Single substitutions in an antibody Fv modelled against a Pseudomonadota integrase

The target is an integrase from Pseudomonadota, possibly just one domain of it: MVLNEVFGLLKSIGAVRSESEFSKDWLGRSECYLRSLRFVGTEPSISTIAVCASKLQHYGKRMCATHEHEYLGKRFLSLAEQCHAYINSTAEQTWMASL

The starting binder is an antibody Fv with two chains, VH and VL: VH: QVQLVQSGAEVKKPGASVKVSCKASGYTFTDYYMNWVRQATGQGLEWMGWMNPYSGKTGYAQKFQGRVTMTRNTSISTAYMELSSLRSEDTAVYYCARSYQLDEISIFLPLDVWGQGTTVTVSS VL: QSVLTQPPSVSAAPGQKVTISCSGSSSNIGDYFVYWYQQLPGTAPKLLIYSNDRLYSGIPDRFSGSKSGTSATLGITGLQTGDEADYYCGTTEYTGNYETVFGGGTKLTVL

Modelled complex:
């Protein structure tokens, strides 16, 4: 799941301390959001993925504006692209199922 | 050219305070945390804390909490580290070093540019 | 005592390869990026490796980094006499507060 990769990266740089902090402060959801998805076996909402993608894109672009931080910036932008691919795939499955 | 230039060597007596300055040039001073790291003769590196030049917020290593104060003057792109109640064990070279930051989130990235160091000698 | 453990010294002949280890824990190397610094005699440290294995700008590719579990390794090939320096690993540690932590340093001698 893309959110696990985003969490791993953000923890590696100290941007979030825990999965609870990632869920609350980065995703804007409850502290238990990712844990609940795992226990129930459900997928994250498109709105949550969209917030994550927007943040990744915003900070990724700022980091890519400096040569010294381009590597981390590109990792952020790559994960944002994965978030957008998830949104597109999920949206296609929804409207194609109604045909 | 990104550069950090520190104030000159200091000799102090036990119980005194020292204030070291670090003048930044060649980059936007408020885009980077300023960190302070010290090194006693023949010893390793010891991180003292960070200061956010944009907000003035600080985070000190637990060992130095209560004795260290890190400040800045943004109009002259200069960071300061003040260490009080000096002891002989505080004899070291004190470095400033910057790390990248994003205003809305904390990021702990490497110390990519270092000052030349300031020797502080504490002797009776 | 350093939070991160490095050998105090290593040596090798010019042209040879050397590795420098850095051992930590799940609260530091296990969770956070590792960086490496070179300190030439009488100078300030300079950044060599960031994000575990990425070369900083201007650093030759005979320097390399890797991370596995709670340990990291700096590799240097084609040793030159100008590589004689102290080498430090560094990372973030979280034990209730975030701090930057360093290894004790490794003195490299090129014989």
């Amino acid at each position: 799941m893309v959110l696990n990769e985003v969490f791993g990266l953000l923890k590696s740089i100290g941007a979030v301390r825990s999965e609870s902090e990632f869920s609350k402060d980065w995703l804007g959801r409850s502290e238990c959001y990712l844990r609940s998805l795992r226990f129930v076996g459900t997928e994250p909402s498109i709105s949550t993925i969209a917030v994550c993608a927007s943040k990744l894109q915003h900070y990724g672009k700022r980091m890519c504006a400096t040569h010294e931080h381009e590597y981390l910036g590109k990792r952020f932008l790559s994960l944002a692209e994965q978030c957008h691919a998830y949104i597109n795939s999920t949206a296609e499955q929804t409207w194609m199922a109604s045909l | 050219q990104v550069q950090l230039v520190q104030s000159g060597a200091e000799v102090k007596k036990p119980g005194a305070s020292v204030k070291v300055s670090c003048k930044a040039s060649g980059y936007t001073f408020t885009d980077y945390y300023m960190n302070w790291v010290r090194q006693a003769t023949g010893q390793g590196l010891e991180w003292m804390g960070w200061m956010n030049p944009y907000s003035g917020k600080t985070g000190y290593a637990q060992k130095f909490q209560g004795r260290v104060t890190m400040t800045r003057n943004t109009s002259i792109s200069t960071a300061y580290m003040e260490l009080s109640s000096l002891r002989s064990e505080d004899t070291a070279v004190y470095y400033c070093a910057r790390s990248y930051q994003l205003d809305e989130i904390s990021i702990f990235l490497p110390l990519d540019v270092w000052g030349q160091g300031t020797t502080v000698t504490v002797s009776s | 005592q350093s939070v991160l453990t490095q050998p105090p010294s290593v040596s090798a002949a010019p042209g040879q390869k050397v590795t420098i280890s850095c051992s930590g824990s799940s609260s530091n190397i296990g969770d956070y990026f590792v960086y490496w610094y070179q300190q030439l005699p009488g100078t300030a440290p300079k950044l060599l490796i960031y994000s575990n294995d990425r070369l900083y700008s201007g650093i030759p590719d005979r320097f390399s980094g890797s991370k596995s579990g709670t340990s990291a390794t700096l590799g240097i090939t084609g040793l030159q006499t100008g590589d004689e320096a102290d080498y430090y690993c560094g990372t973030t540690e979280y034990t209730g507060n975030y701090e930057t932590v360093f290894g004790g340093g490794t003195k490299l001698t090129v014989l």

One side of the target site runs from the helical residues L9 to I13 into a loop, G14 to R17. The rest includes W26, Y59, R62, M63, Y71 and L72, all in helices, and H69 in a loop. Binder residues are labelled VH or VL and numbered sequentially along each chain, without an antibody numbering scheme.

In the starting design, CDR-H3 lays mostly hydrophobic side chains across target I13, W26, Y59, M63 and L72, while VH Y32 in CDR-H1 hydrogen-bonds to target H69. VL meets target K11 to I13, R17 and Y71. All structures and binding effects described here are computed, and none is measured. Each candidate makes one substitution in the parent, meaning the best design so far, and is compared with it.

1. VL F33K puts a lysine in CDR-L1, where the phenylalanine rests against target S12 and I13 and shares a backbone hydrogen bond with S12. The predicted effect is negative, and the parent stays. The model cannot place this candidate reliably, so its contacts are unknown. A flexible, charged side chain is probably a poor replacement for a ring that covers the nonpolar target I13.

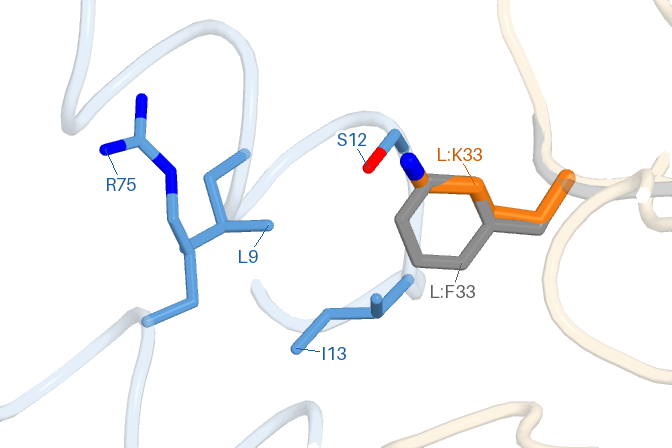
VL F33K, with the old side chain in gray, the new one in orange, and target L9, S12, I13 and R75 in blue. The close-ups each come from a single predicted structure, whose polar contacts are dashed; the text goes by what most predictions agree on, which may be fewer bonds.

2. VH I107L exchanges a CDR-H3 isoleucine that touches target I13 for its isomer. By the model, the candidate is less likely to bind, so the isoleucine is kept. No dependable structure shows why. Leucine is similarly hydrophobic but branches one carbon farther from the backbone, which suggests that shape matters at this contact.

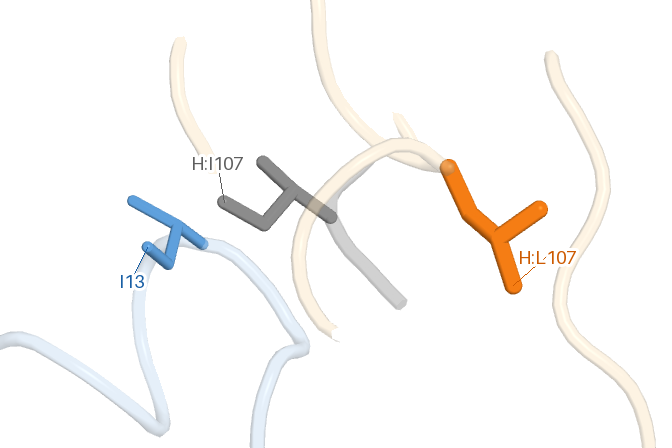
VH I107L beside target I13.

3. VH E104V replaces a CDR-H3 glutamate that lies against target Y59 and forms a salt bridge with target R62. The substitution has a negative predicted effect and is dropped. Where the valine would sit is uncertain. It removes a charge, but it also adds a branch right beside the backbone, which may restrict how the loop bends.

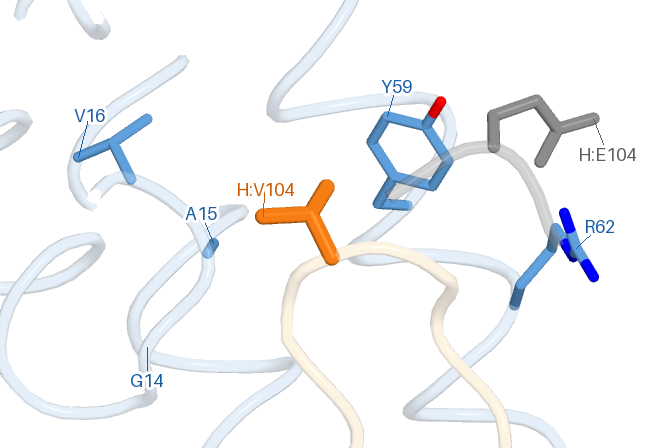
VH E104V laid onto the parent's pose, with target G14, A15, V16, Y59 and R62.

4. VH E104M gives the same position a long, unbranched, neutral side chain in place of the glutamate that meets target Y59 and R62. The model rates this candidate less likely to bind than the parent, which is retained. Its binding geometry is unresolved. Together with valine, it suggests that nonpolar bulk is unhelpful here, whether branched or flexible.

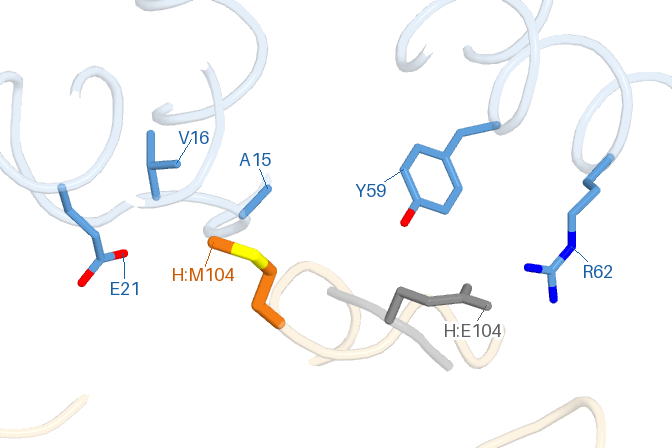
VH E104M laid onto the parent's pose, with target A15, V16, E21, Y59 and R62.

5. VH Y100N puts a small amide in CDR-H3, where tyrosine contacts target M63 and H69. Its predicted effect is negative, and the tyrosine remains. The new contacts cannot be assigned with confidence. Asparagine is probably too short and polar to replace a broad ring, a surface that generally pairs well with methionine and histidine.

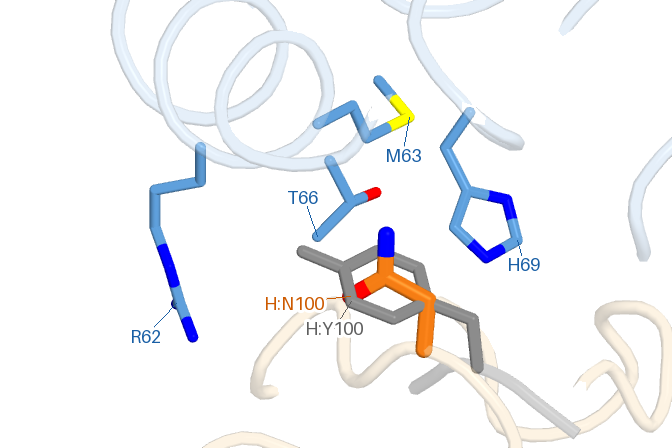
VH Y100N with target R62, M63, T66 and H69.

6. VL Y94F removes the hydroxyl from a CDR-L3 tyrosine that both lies against target R17 and hydrogen-bonds to it. Binding becomes less likely, by the model, and the substitution is set aside. The candidate has no trustworthy modelled arrangement. Since phenylalanine preserves the ring, the likely loss is the hydroxyl as a partner for the arginine.

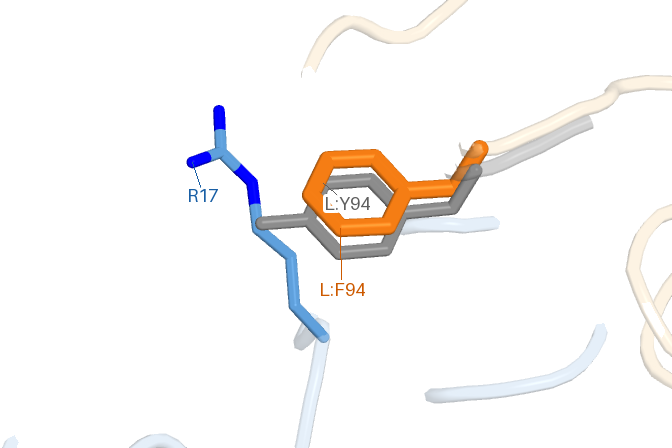
VL Y94F beside target R17.

7. VH L109Y introduces a larger, aromatic residue where the CDR-H3 leucine touches target I13 and L72. The predicted effect is negative, leaving the parent unchanged. The model does not settle on a placement for it. Leucine is a natural match for two aliphatic neighbours, whereas tyrosine may crowd them or bury its hydroxyl without a partner.

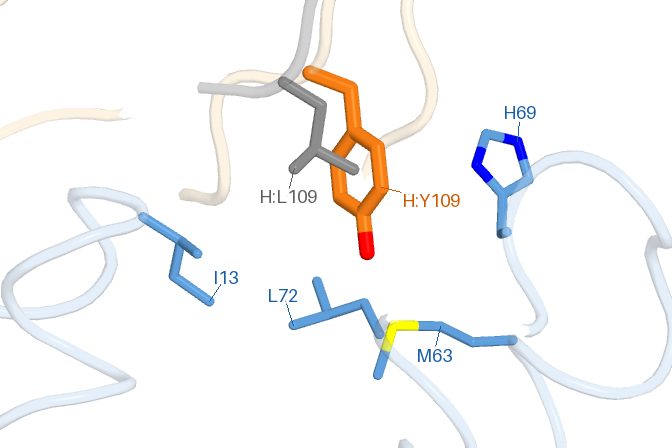
VH L109Y with target I13, M63, H69 and L72.

8. VH L102E brings a negative charge to a CDR-H3 position where leucine sits against target Y59, R62 and M63. This candidate is computed to be less likely to bind and is not carried forward. Its contacts remain uncertain. Although target R62 offers an opposite charge, any attraction probably fails to repay the lost hydrophobic contact and the cost of stripping water from a carboxylate.

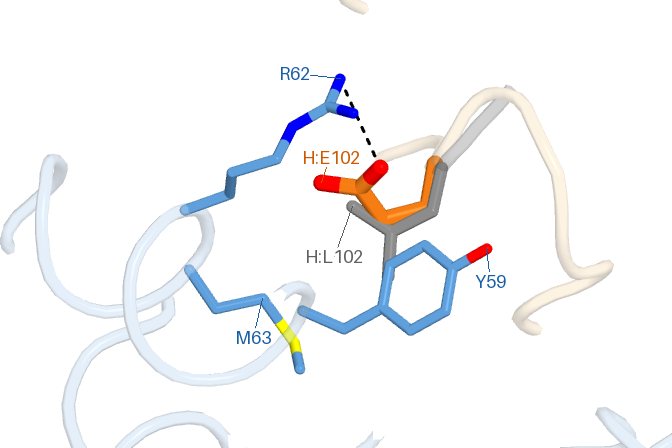
VH L102E with target Y59, R62 and M63.

9. VH E104G removes the side chain that leans on target Y59 and pairs with target R62. The predicted effect is positive, and this candidate becomes the parent. The glycine backbone hydrogen-bonds to target Y59, and nearby VH S106 gains a backbone-to-backbone hydrogen bond with target A15. The salt bridge is therefore dispensable in the model, and its loss alone is a poor explanation for the valine and methionine results. More plausibly, glycine's small size and conformational freedom let the loop settle in a way that the other three residues hinder.

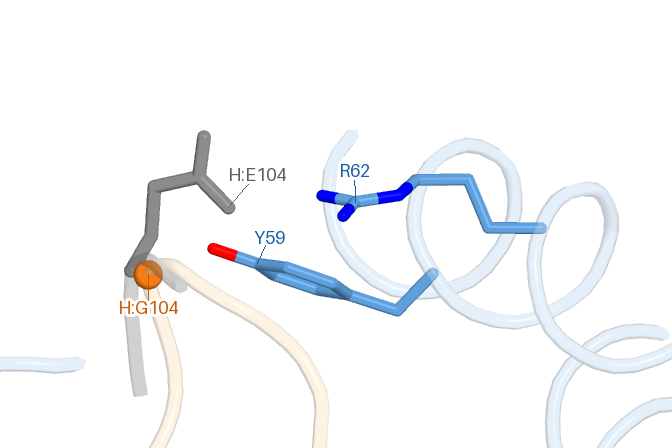
VH E104G with target Y59 and R62.

10. VH S106Y places a large ring on the CDR-H3 residue whose backbone now bonds to target A15. By the model, the candidate is far less likely to bind than the new parent, so the serine stays. No reliable contacts are available to explain the drop. Tyrosine has the same backbone groups, but its bulk may disturb the loop shape that positions them.

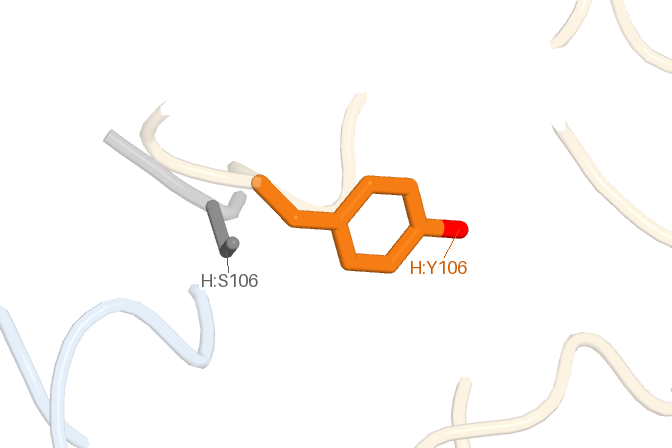
VH S106Y, with no target residue close enough to be drawn.

11. VH I105Q substitutes a polar amide for the CDR-H3 isoleucine that nestles against target A15, W26 and Y59. The predicted effect is strongly negative, and the parent is kept. The glutamine cannot be located with confidence. A methyl group and two aromatic rings make a largely nonpolar patch, which probably offers an amide little in return for leaving water.

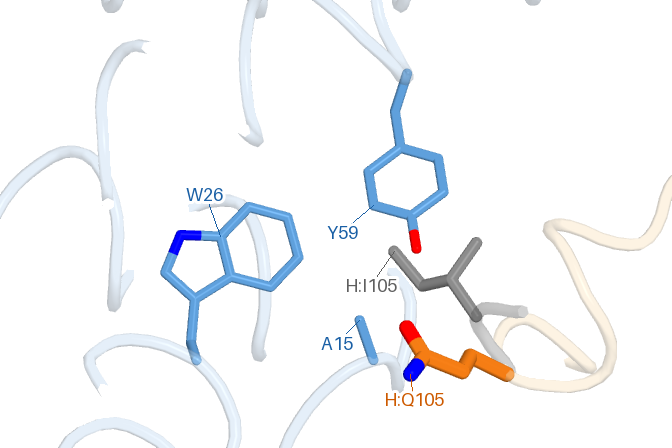
VH I105Q with target A15, W26 and Y59.

12. VH L102F enlarges the leucine that contacts target Y59, R62 and M63 while keeping the position hydrophobic. The model finds binding much less likely, and the leucine is retained. It gives no firm picture of this complex. With glutamate also disfavored, the position seems to need both nonpolar character and a particular size, and a rigid ring may not fit.

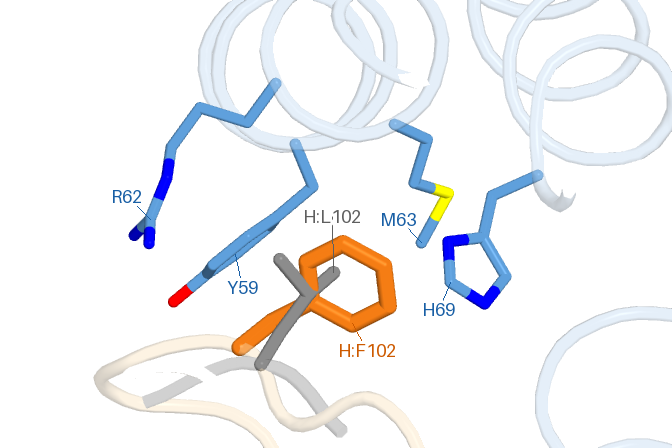
VH L102F with target Y59, R62, M63 and H69.

13. VL R54Q changes a CDR-L2 arginine that rests on target Y71 to a shorter, neutral residue. This candidate is more likely to bind, by the model, and becomes the parent, with VH E104G still in place. Glutamine touches target Y71 too, so the contacts do not explain the gain. One possibility is that it covers the ring without the cost of holding a charge at the interface.

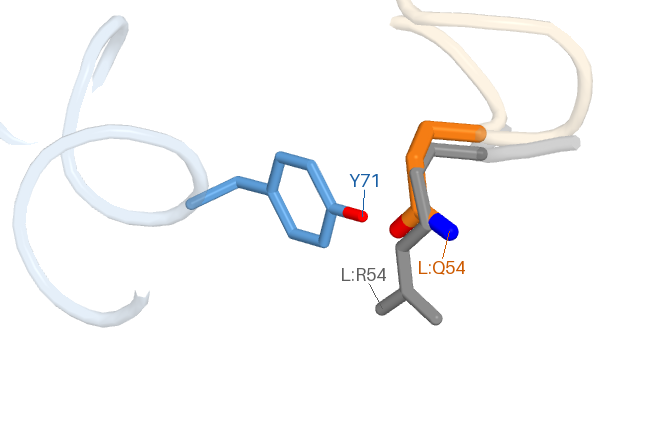
VL R54Q beside target Y71.

14. VH F108H puts a smaller, more polar ring in CDR-H3, where phenylalanine lies over target G14 and makes a backbone-to-backbone hydrogen bond with target I13. The predicted effect is positive, and the substitution joins the other two in the parent. Histidine keeps both interactions. VH I105 also picks up contact with target A15, although an earlier parent had that contact too, so it is weak evidence for a cause. A polar ring may simply suit the exposed backbone around the target glycine.

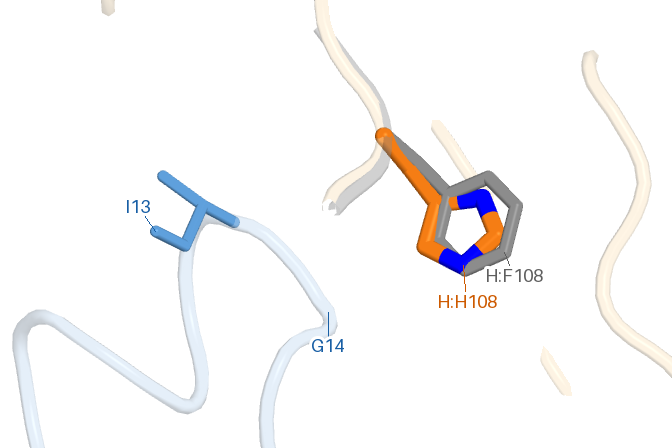
VH F108H with target I13 and G14.

15. VH S55N alters a CDR-H2 serine that has no consistent contact with the target. The predicted effect is about neutral, and the parent stands. Asparagine makes no lasting contact either, which probably explains why exchanging these small polar residues matters so little.

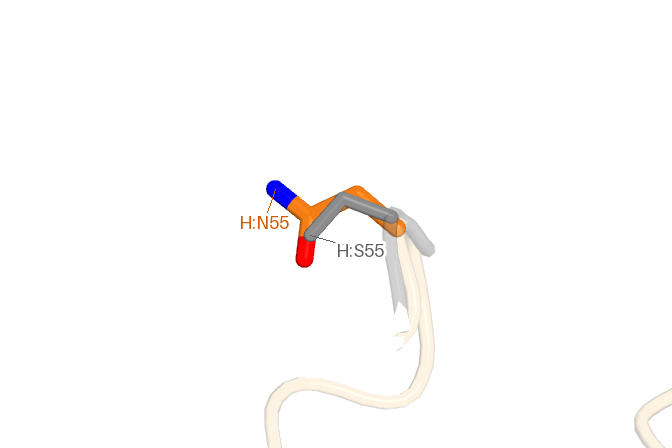
VH S55N, with no target residue near enough to be shown.

The best design carries VH E104G/F108H and VL R54Q. By the model, it is far more likely to bind than the starting Fv, and its interface is predicted with confidence.

Its sequence is: VH: QVQLVQSGAEVKKPGASVKVSCKASGYTFTDYYMNWVRQATGQGLEWMGWMNPYSGKTGYAQKFQGRVTMTRNTSISTAYMELSSLRSEDTAVYYCARSYQLDGISIHLPLDVWGQGTTVTVSS VL: QSVLTQPPSVSAAPGQKVTISCSGSSSNIGDYFVYWYQQLPGTAPKLLIYSNDQLYSGIPDRFSGSKSGTSATLGITGLQTGDEADYYCGTTEYTGNYETVFGGGTKLTVL

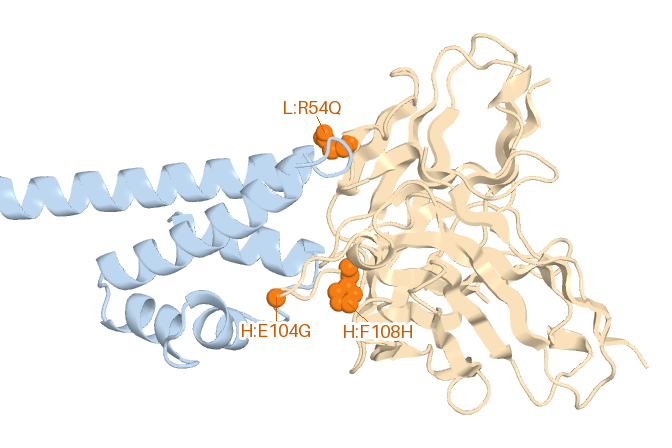
The whole final complex, with the target in pale blue, the binder in pale orange, and VH E104G/F108H and VL R54Q as orange spheres.

Against this target, the predictions favor a CDR-H3 that combines closely fitted hydrophobic side chains with backbone hydrogen bonds. The preferred aliphatic residues are VH L102 against target Y59, R62 and M63, VH I105 against target A15, W26 and Y59, VH I107 against target I13, and VH L109 against target I13 and L72. VH Y100 supplies a ring for target M63 and H69. Between these anchors, the model prefers glycine at VH 104, serine over tyrosine at VH 106, and histidine over phenylalanine at VH 108. In the final complex, the backbones of VH D103, G104, S106 and H108 bond to target R62, Y59, A15 and I13, respectively.

On VL, the predictions favor the ring of F33 over target S12 and I13, the hydroxyl-bearing Y94 at target R17, and the neutral Q54 at target Y71. The hydrogen bond from VH Y32 to target H69 and the salt bridge from VL D31 to target K11 appear in both the starting and final designs, but neither is tested by substitution.

The predictions disfavor charged or amide side chains at the hydrophobic anchors where they are tried, larger rings at VH 102, 106 and 109, and nonpolar bulk at VH 104. Even the conservative VH I107L and VL Y94F lower the predicted likelihood of binding, so the modelled interface appears to depend on exact shape and individual polar groups as well as on hydrophobic contact.